# Reshaping a nanobody against the repressor YvoA

The starting design was a 125-residue nanobody modelled against YvoA, an HTH-type transcriptional repressor from Synergistota. Every structure and outcome here was predicted by a computer model, and nothing was measured.

Target sequence: MRSLDRESPVPLYYQLKEILLGMVDDGDLAPGDLVPSERDICDRFSISRMTASKAVSALVDEGVFRRERGRGTFVSYPKTTCTSSSLTGFTENIRAAGLAATTEILSFEEEEASRAIRESLQLSHRESAVFNILRLRYVDGEPFSLENVWAPKCRFPGFSRDMLEGRSLYALMRERFGMKLTHASQTIEPVLCSDFEARNLDVDSGTPVLLFRRVAYAEPMIPVEYSKCIYRGKRFKYEISFGI

Starting design: DVQLVESGGGLVQAGGSLRLSCAASGFTFSDYTMYWGRQAPGKGREWVSGINPNGVLKAYASSVKGRFTISRDNAKNTLYLQMNNLKPEDTALYYCAKLSTTYPSYNPSNYLGYWGQGTQVTVSS

A model of the two together, with the target as the first chain:
Amino acid sequence: MRSLDRESPVPLYYQLKEILLGMVDDGDLAPGDLVPSERDICDRFSISRMTASKAVSALVDEGVFRRERGRGTFVSYPKTTCTSSSLTGFTENIRAAGLAATTEILSFEEEEASRAIRESLQLSHRESAVFNILRLRYVDGEPFSLENVWAPKCRFPGFSRDMLEGRSLYALMRERFGMKLTHASQTIEPVLCSDFEARNLDVDSGTPVLLFRRVAYAEPMIPVEYSKCIYRGKRFKYEISFGI
Amino acid sequence: DVQLVESGGGLVQAGGSLRLSCAASGFTFSDYTMYWGRQAPGKGREWVSGINPNGVLKAYASSVKGRFTISRDNAKNTLYLQMNNLKPEDTALYYCAKLSTTYPSYNPSNYLGYWGQGTQVTVSS
């Protein structure tokens, strides 16, 4: 029961985009299915090739479809869902979903905290040294997120790059530093990818992404980590459930 | 200089209620996690409750959870502790504290770097 309304002020390509998306939502096009060719779409809906191409390209840009060179257009598999109902690390969350997670440390530096970082971690000027750690996260071999972390040096004695290599930071906090992680405060906002972020996440510069800013707390409400994490939008969905 | 002045303590019968206040000055109150701690006779200091800068995150020691409520008024630079259903074991000197930047440890008193003089709470059976 899906058809174009040529009398609508809504452009035909947008109507077609919504029709195709509805077929995915309804299960008429399942993950991994070959999407009808642009010619088939043109014939079925009596539209120009440009209109069909624009609608399909929009769904590729949104991550609903993916193009495979020389093979056609396919329905994407579902995005990886992340929740923040527990203070489990990235690696644990991905592995619990049955996916392979790997991490590359791009930078591990000691620096003096900026005013914003010092305030977020509630550090004095005298004890404002932080570790700044930048990590690129992969799921099933593809870039997934870029994570920038600041950890107060005064709360992480003997912390080093070697200690972190191949390990979950939250697991390290619990197991090596004796931290009982209990709370986090988090904001989420849309931003445009910078050139550096886009290059690492294998997306175009200026691509919209979600920026997560988080302060994690250990008992008794001690801030131990400030982080900024950017997720590749086509691969990521954030889920929250709550009572009212 | 950091100043924390507690008030609202007193003698109360078991099952009763008290509301403690802590007036803060000498720092930007709204930027810091704030705490209530207590010290019972013959015992070490223990943390009781904490609240983050914007007041959304609140933590309680297991011995007081469900009976005590921490709150803050950042416009008035004041920290509060509402204590309900008081028990004789709640008898202690209660003090407010500001987060210390001192090296963390499992001992809660190592996190509480600046304290007030305290206000006495005595719960009779």

Numbering runs sequentially along each chain, without an antibody scheme. The nanobody sat across two stretches of the target, one around Q122 and the other from Y217 to P223. In CDR1, T33 hydrogen-bonded to the target's Q122, and Y35 to the backbone of its P220 and M221. Framework W47 lay against the target's E219 and P220, while L57 in CDR2 and L99 in CDR3 added nonpolar packing. Each trial was compared with the best design so far, called the reference.

## Trial 1: P108L + S109Y

Neither P108 nor S109, both in CDR3, had a steady contact with the target. With leucine and tyrosine in their places, the design ranked worse.

L108 reached the target's P220 and I222, and Y109 grazed E219, but the binder's T33 and L57 lost their packing against M221. The added bulk may have shifted the existing fit.

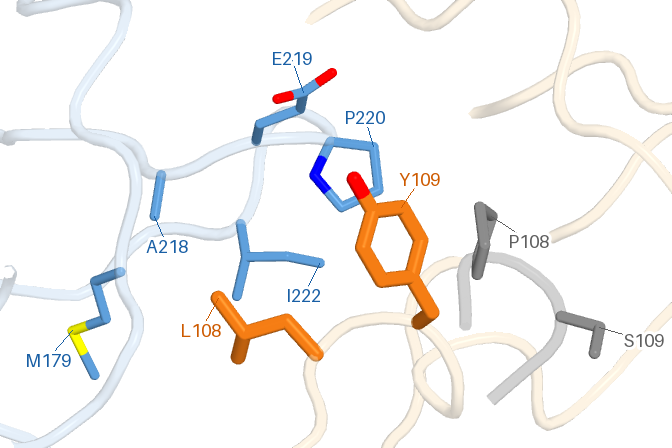
P108L + S109Y near target E219, P220 and I222, with the old binder laid onto the new pose, old side chains gray, new ones orange and target residues blue. In every panel, a dashed line is a polar contact in that particular model; the text follows the consensus of the predictions, so the two can differ.

## Trial 2: Y35F + N52F + T101Y + Y111R

Y35 bonded to the target's backbone, and N52 in CDR2 brushed its Y217. In CDR3, T101 hydrogen-bonded to the target's E127 and Y111 rested on I222. The variant ranked far worse.

The model could not place it reliably. Phenylalanine lacks the hydroxyl behind Y35's hydrogen bonds, one plausible cause among several.

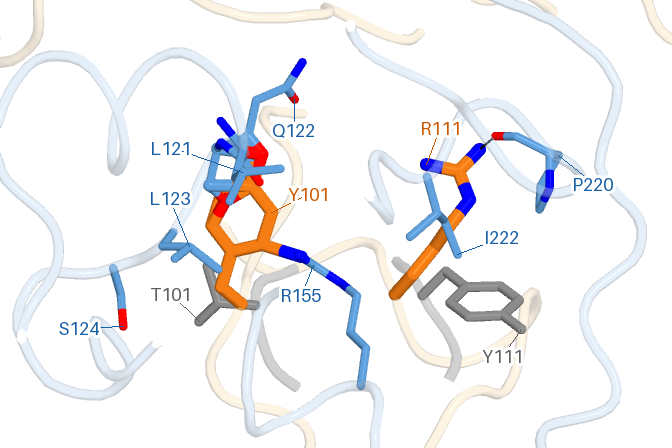
T101Y and Y111R near target L123, S124, R155 and I222.

## Trial 3: T33Y + Y35I

T33 and Y35 supplied CDR1's hydrogen bonds to the target's Q122, P220 and M221. Replacing both made binding far less likely, by the model.

No dependable pose emerged. Tyrosine may be too large for position 33, and an isoleucine side chain cannot form hydrogen bonds.

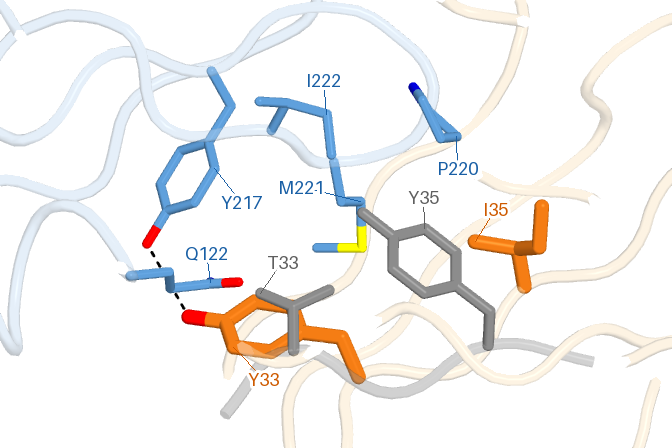
T33Y + Y35I near target Q122, P220 and M221.

## Trial 4: L57D + Y111W

L57 nestled against the target's H183, Y217 and M221, while Y111 touched I222. This pair of changes ranked far worse.

The binding geometry became uncertain. Aspartate would put a charge against a largely nonpolar patch, which is probably costly, though the larger tryptophan could also have contributed.

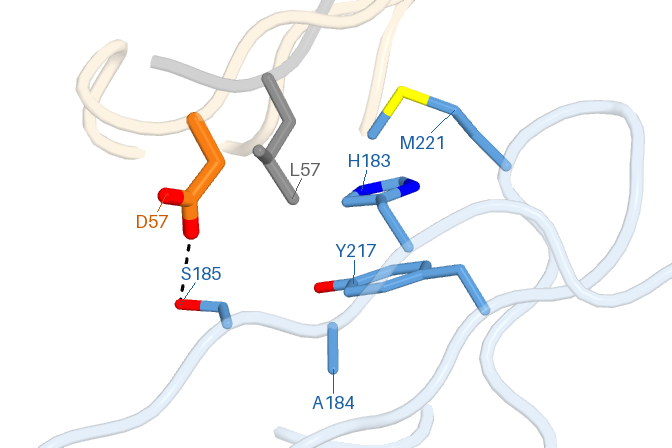
L57D near target H183, Y217 and M221.

## Trial 5: T33R + Y35R + T101N + P104Y

T33, Y35 and T101 all hydrogen-bonded to the target, and P104 in CDR3 skimmed its C154 and R155. The result ranked far worse than the reference.

The model found no convincing placement. Two long, positively charged arginines seem a poor match for CDR1's close-range hydrogen bonds.

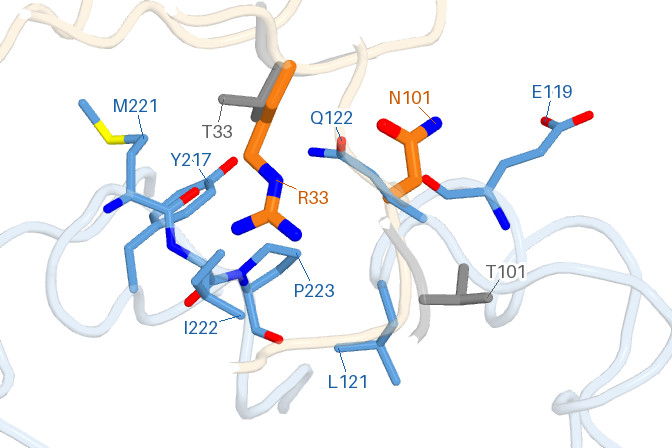
T101N and T33R near target E119, Q122 and M221, with the variant laid onto the earlier design's pose.

## Trial 6: D31S + Y32H + T33Q + L99S

D31 and Y32 in CDR1 lightly touched the target's Q122, T33 bonded to it, and L99 lay against Q122, I222 and P223. By the model, this variant was far less likely to bind.

Its contacts could not be read with confidence. Serine would remove most of the nonpolar surface at position 99, and glutamine may be too long at 33.

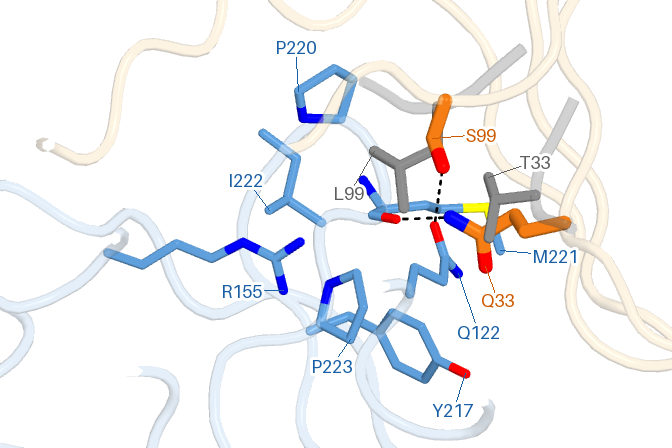
T33Q and L99S near target Q122, I222 and P223.

## Trial 7: D31L + Y32F + Y103A + Y106R

D31 and Y32 only grazed the target's Q122. In CDR3, Y103 brushed the target's C154 and Y106 leaned on G178. The variant ranked better and became the reference, carrying all four changes forward.

L31 now packed against the target's E119, F32 against Q122 and the unchanged N52 against Y217. A103 stayed marginal, and R106 had no steady partner. Closer packing by a less polar CDR1 may explain the gain, though no change was tested alone.

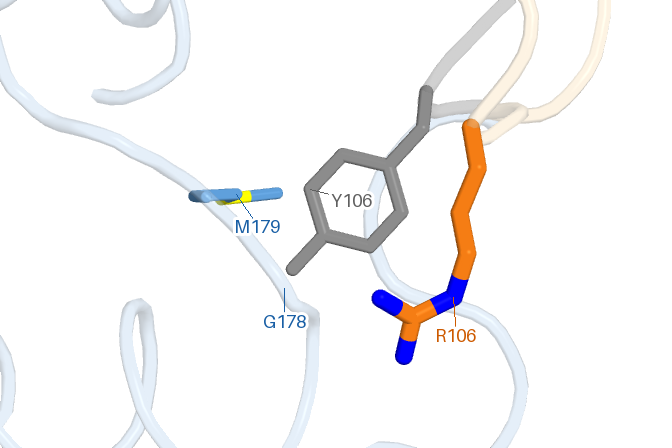
Y106R near target G178 and M179.

## Trial 8: L99V + P108T

L99 spanned the target's Q122, I222 and P223, while P108 just reached P220. With valine and threonine there, the design ranked worse.

V99 kept Q122 and I222 but lost P223, and T108 made no lasting contact. The binder's T33 and N52 also lost packing. Valine is probably too short to fill this site.

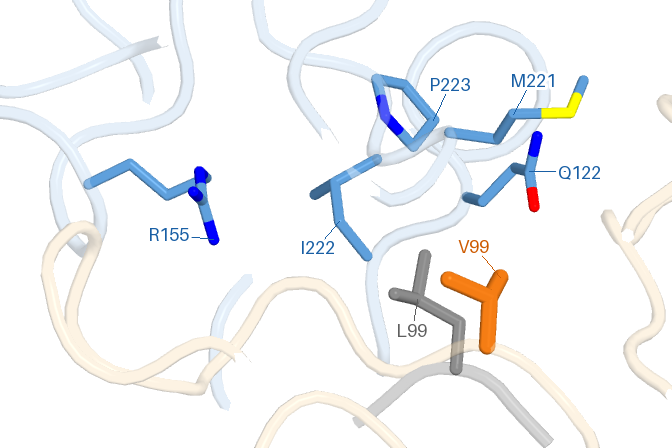
L99V near target Q122, I222 and P223.

## Trial 9: L31Y + Y35D + L99W + P104M

L31 touched the target's E119, Y35 bonded to its P220 backbone, L99 covered Q122, I222 and P223, and P104 met C154 and R155. Changing all four left the design ranking far worse.

There was no trustworthy pose. Aspartate lacks tyrosine's reach and donor hydroxyl, and tryptophan may overfill position 99.

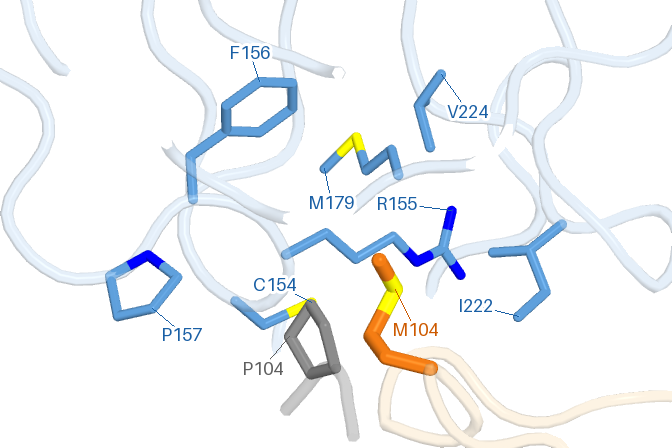
P104M near target C154, R155 and I222.

## Trial 10: L99F + S109Y

L99 sat against the target's Q122, I222 and P223, whereas S109 had no steady partner. The model judged this variant more likely to bind, and both changes entered the reference.

F99 kept leucine's partners, and Y109 hydrogen-bonded to the target's E219 while packing against E219 and P220. Tyrosine's reach plausibly helped, but S109Y had also appeared in the lower-ranked trial 1, so its value may depend on the accompanying change.

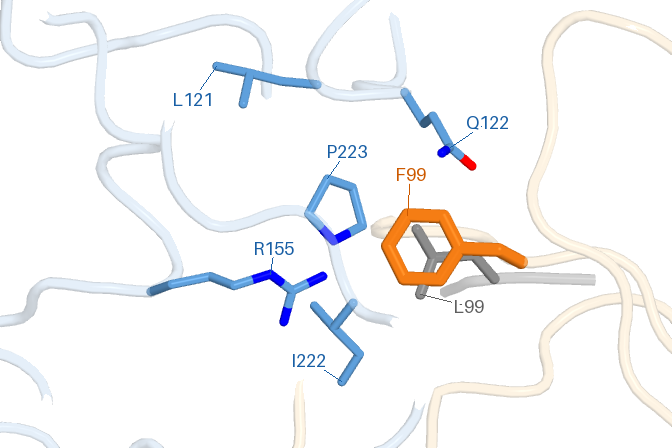
L99F near target Q122, I222 and P223.

## Trial 11: T33N + K58T

T33 held the target's Q122 through both backbone and side chain and lay against M221. K58 in CDR2 skimmed the target's H183 and M221. Together the changes ranked far worse.

N33 kept the backbone bond to Q122 but lost the side-chain bond, and Y35 lost its bond to the target's P220. These losses may have mattered, although K58T's share cannot be separated.

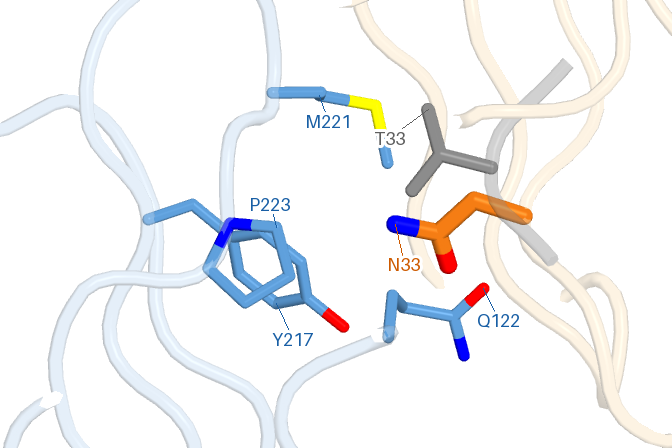
T33N near target Q122, Y217 and M221.

## Trial 12: T33N + P108L

T33 was again bonded to the target's Q122, and P108 lightly touched its P220 and I222. This combination ranked worse.

L108 packed against the target's R155 and I222, but the same hydrogen bonds disappeared as in trial 11. The extra nonpolar contact apparently did not compensate.

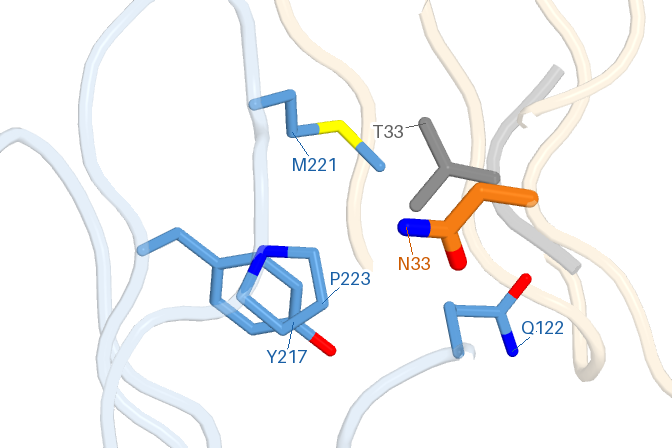
T33N near target Q122, M221 and P223.

## Trial 13: Y35R + Y111F

Y35 bonded to the backbone of the target's P220, and Y111 grazed R155 and I222. Predicted binding became far less likely.

R35 only brushed P220, and F111 had no steady contact. Although arginine can donate hydrogen bonds, its flexible chain seems unable to stand in for tyrosine's rigidly placed hydroxyl.

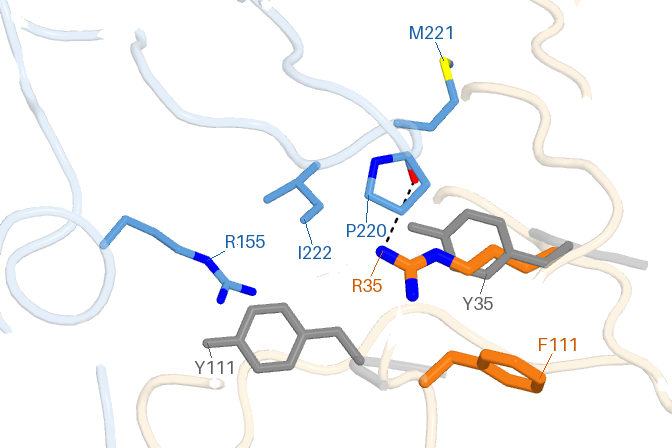
Y35R + Y111F near target R155, P220 and I222.

## Trial 14: F32Q + T33P

F32 packed against the target's Q122, and T33 hydrogen-bonded to it. The altered design ranked far worse.

The model settled on no reliable arrangement. Proline has neither a backbone NH nor a polar side chain and restricts loop shape, so it may have disrupted the hold on Q122, compounded by losing the neighboring ring.

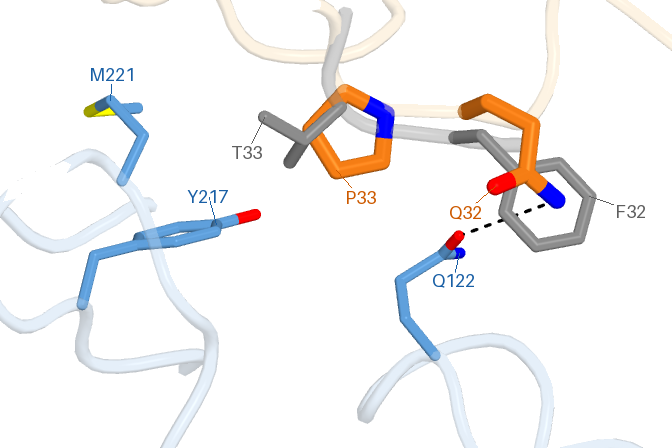
F32Q + T33P near target Q122, Y217 and M221.

## Trial 15: T33N + T102D

T33 bonded to the target's Q122 and touched M221, while T102 in CDR3 skimmed S124 and E127. This pair ranked better, and the reference took on both changes.

This time N33 bonded to Q122 through backbone and side chain, and also to the backbone of M221. Y35's bond moved from the target's P220 to M221, and P104 gained packing against E127 and C154. D102 merely grazed S124, so its own contacts do not explain the gain. Since T33N lost with other partners, D102 may have helped indirectly, favoring a pose in which asparagine could bond fully.

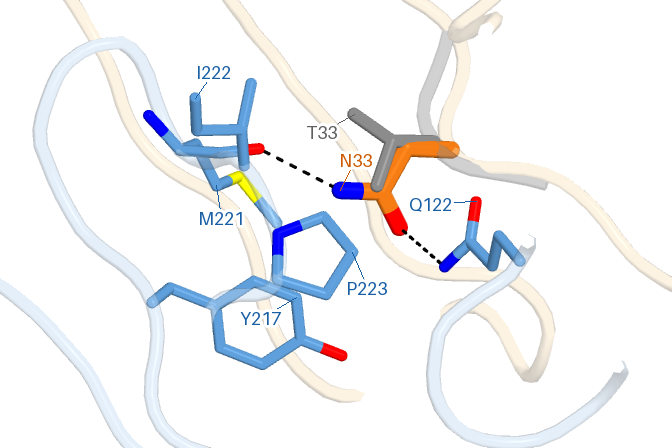
T33N near target Q122, M221 and I222.

## Trial 16: L57W + P104L

L57 lay on the target's H183, Y217 and M221, and P104 on its E127 and C154. Enlarging both made the design far less likely to bind, by the model.

Its position on the target was unresolved. Tryptophan may crowd leucine's site, and removing proline may loosen CDR3.

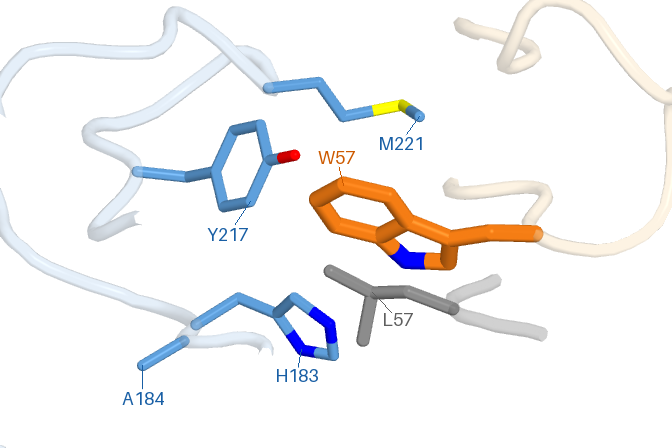
L57W near target H183, Y217 and M221.

## Trial 17: L31S + Y35I

L31 rested on the target's E119, and Y35 packed against M221 while bonding to its backbone. The variant ranked far worse.

S31 lost E119 and only brushed Q122. I35 packed against P220 and M221 without a hydrogen bond, and the binder's P104 lost its packing. Nonpolar contact alone may be insufficient at position 35, though L31S could share the blame.

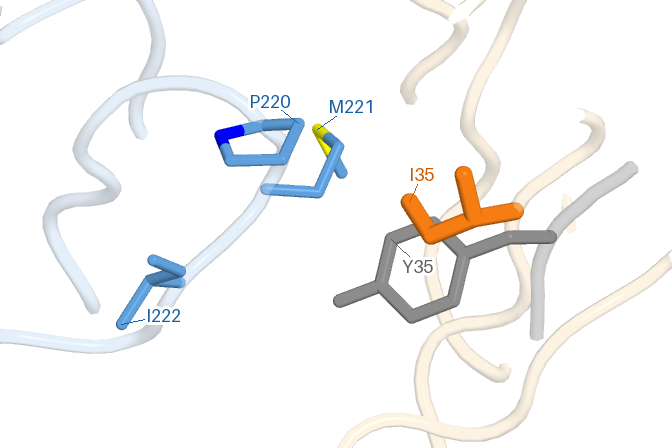
Y35I near target P220, M221 and I222.

## The final design

The best design came from trial 15 and carried D31L + Y32F + T33N + L99F + T102D + Y103A + Y106R + S109Y. It ranked far better than the start, with a confidently predicted interface.

Final sequence: DVQLVESGGGLVQAGGSLRLSCAASGFTFSLFNMYWGRQAPGKGREWVSGINPNGVLKAYASSVKGRFTISRDNAKNTLYLQMNNLKPEDTALYYCAKFSTDAPSRNPYNYLGYWGQGTQVTVSS

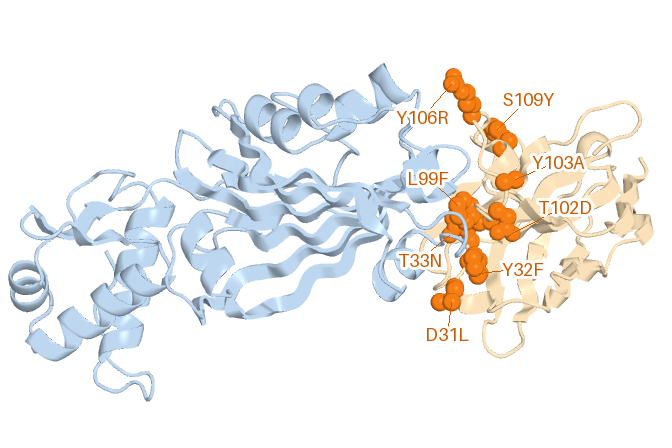
The final complex, with the target pale blue, the binder pale orange and side chains that differ from the start as orange spheres.

## What this target wants from a binder

The predictions favor a hydrogen-bonding center aimed at the target's Q122 and its P220–M221 backbone. On the binder, that means tyrosine at 35 and a small polar residue at 33: threonine, or asparagine when accompanied by D102.

Around that center, they favor nonpolar packing: leucine at 31 against the target's E119, phenylalanine at 32 against Q122, leucine at 57 on H183, Y217 and M221, and phenylalanine or leucine at 99 reaching P223. The binder's W47, T101, P104 and Y111 complete the surface, with Y109 bonding to the target's E219.

The model disfavored every variant that replaced Y35 or L57, put a long, bulky or proline residue at 33, or placed serine, valine or tryptophan at 99. Because changes always came in groups, these preferences are inferences. The broadest is that added packing seems a poor trade for the central hydrogen bonds.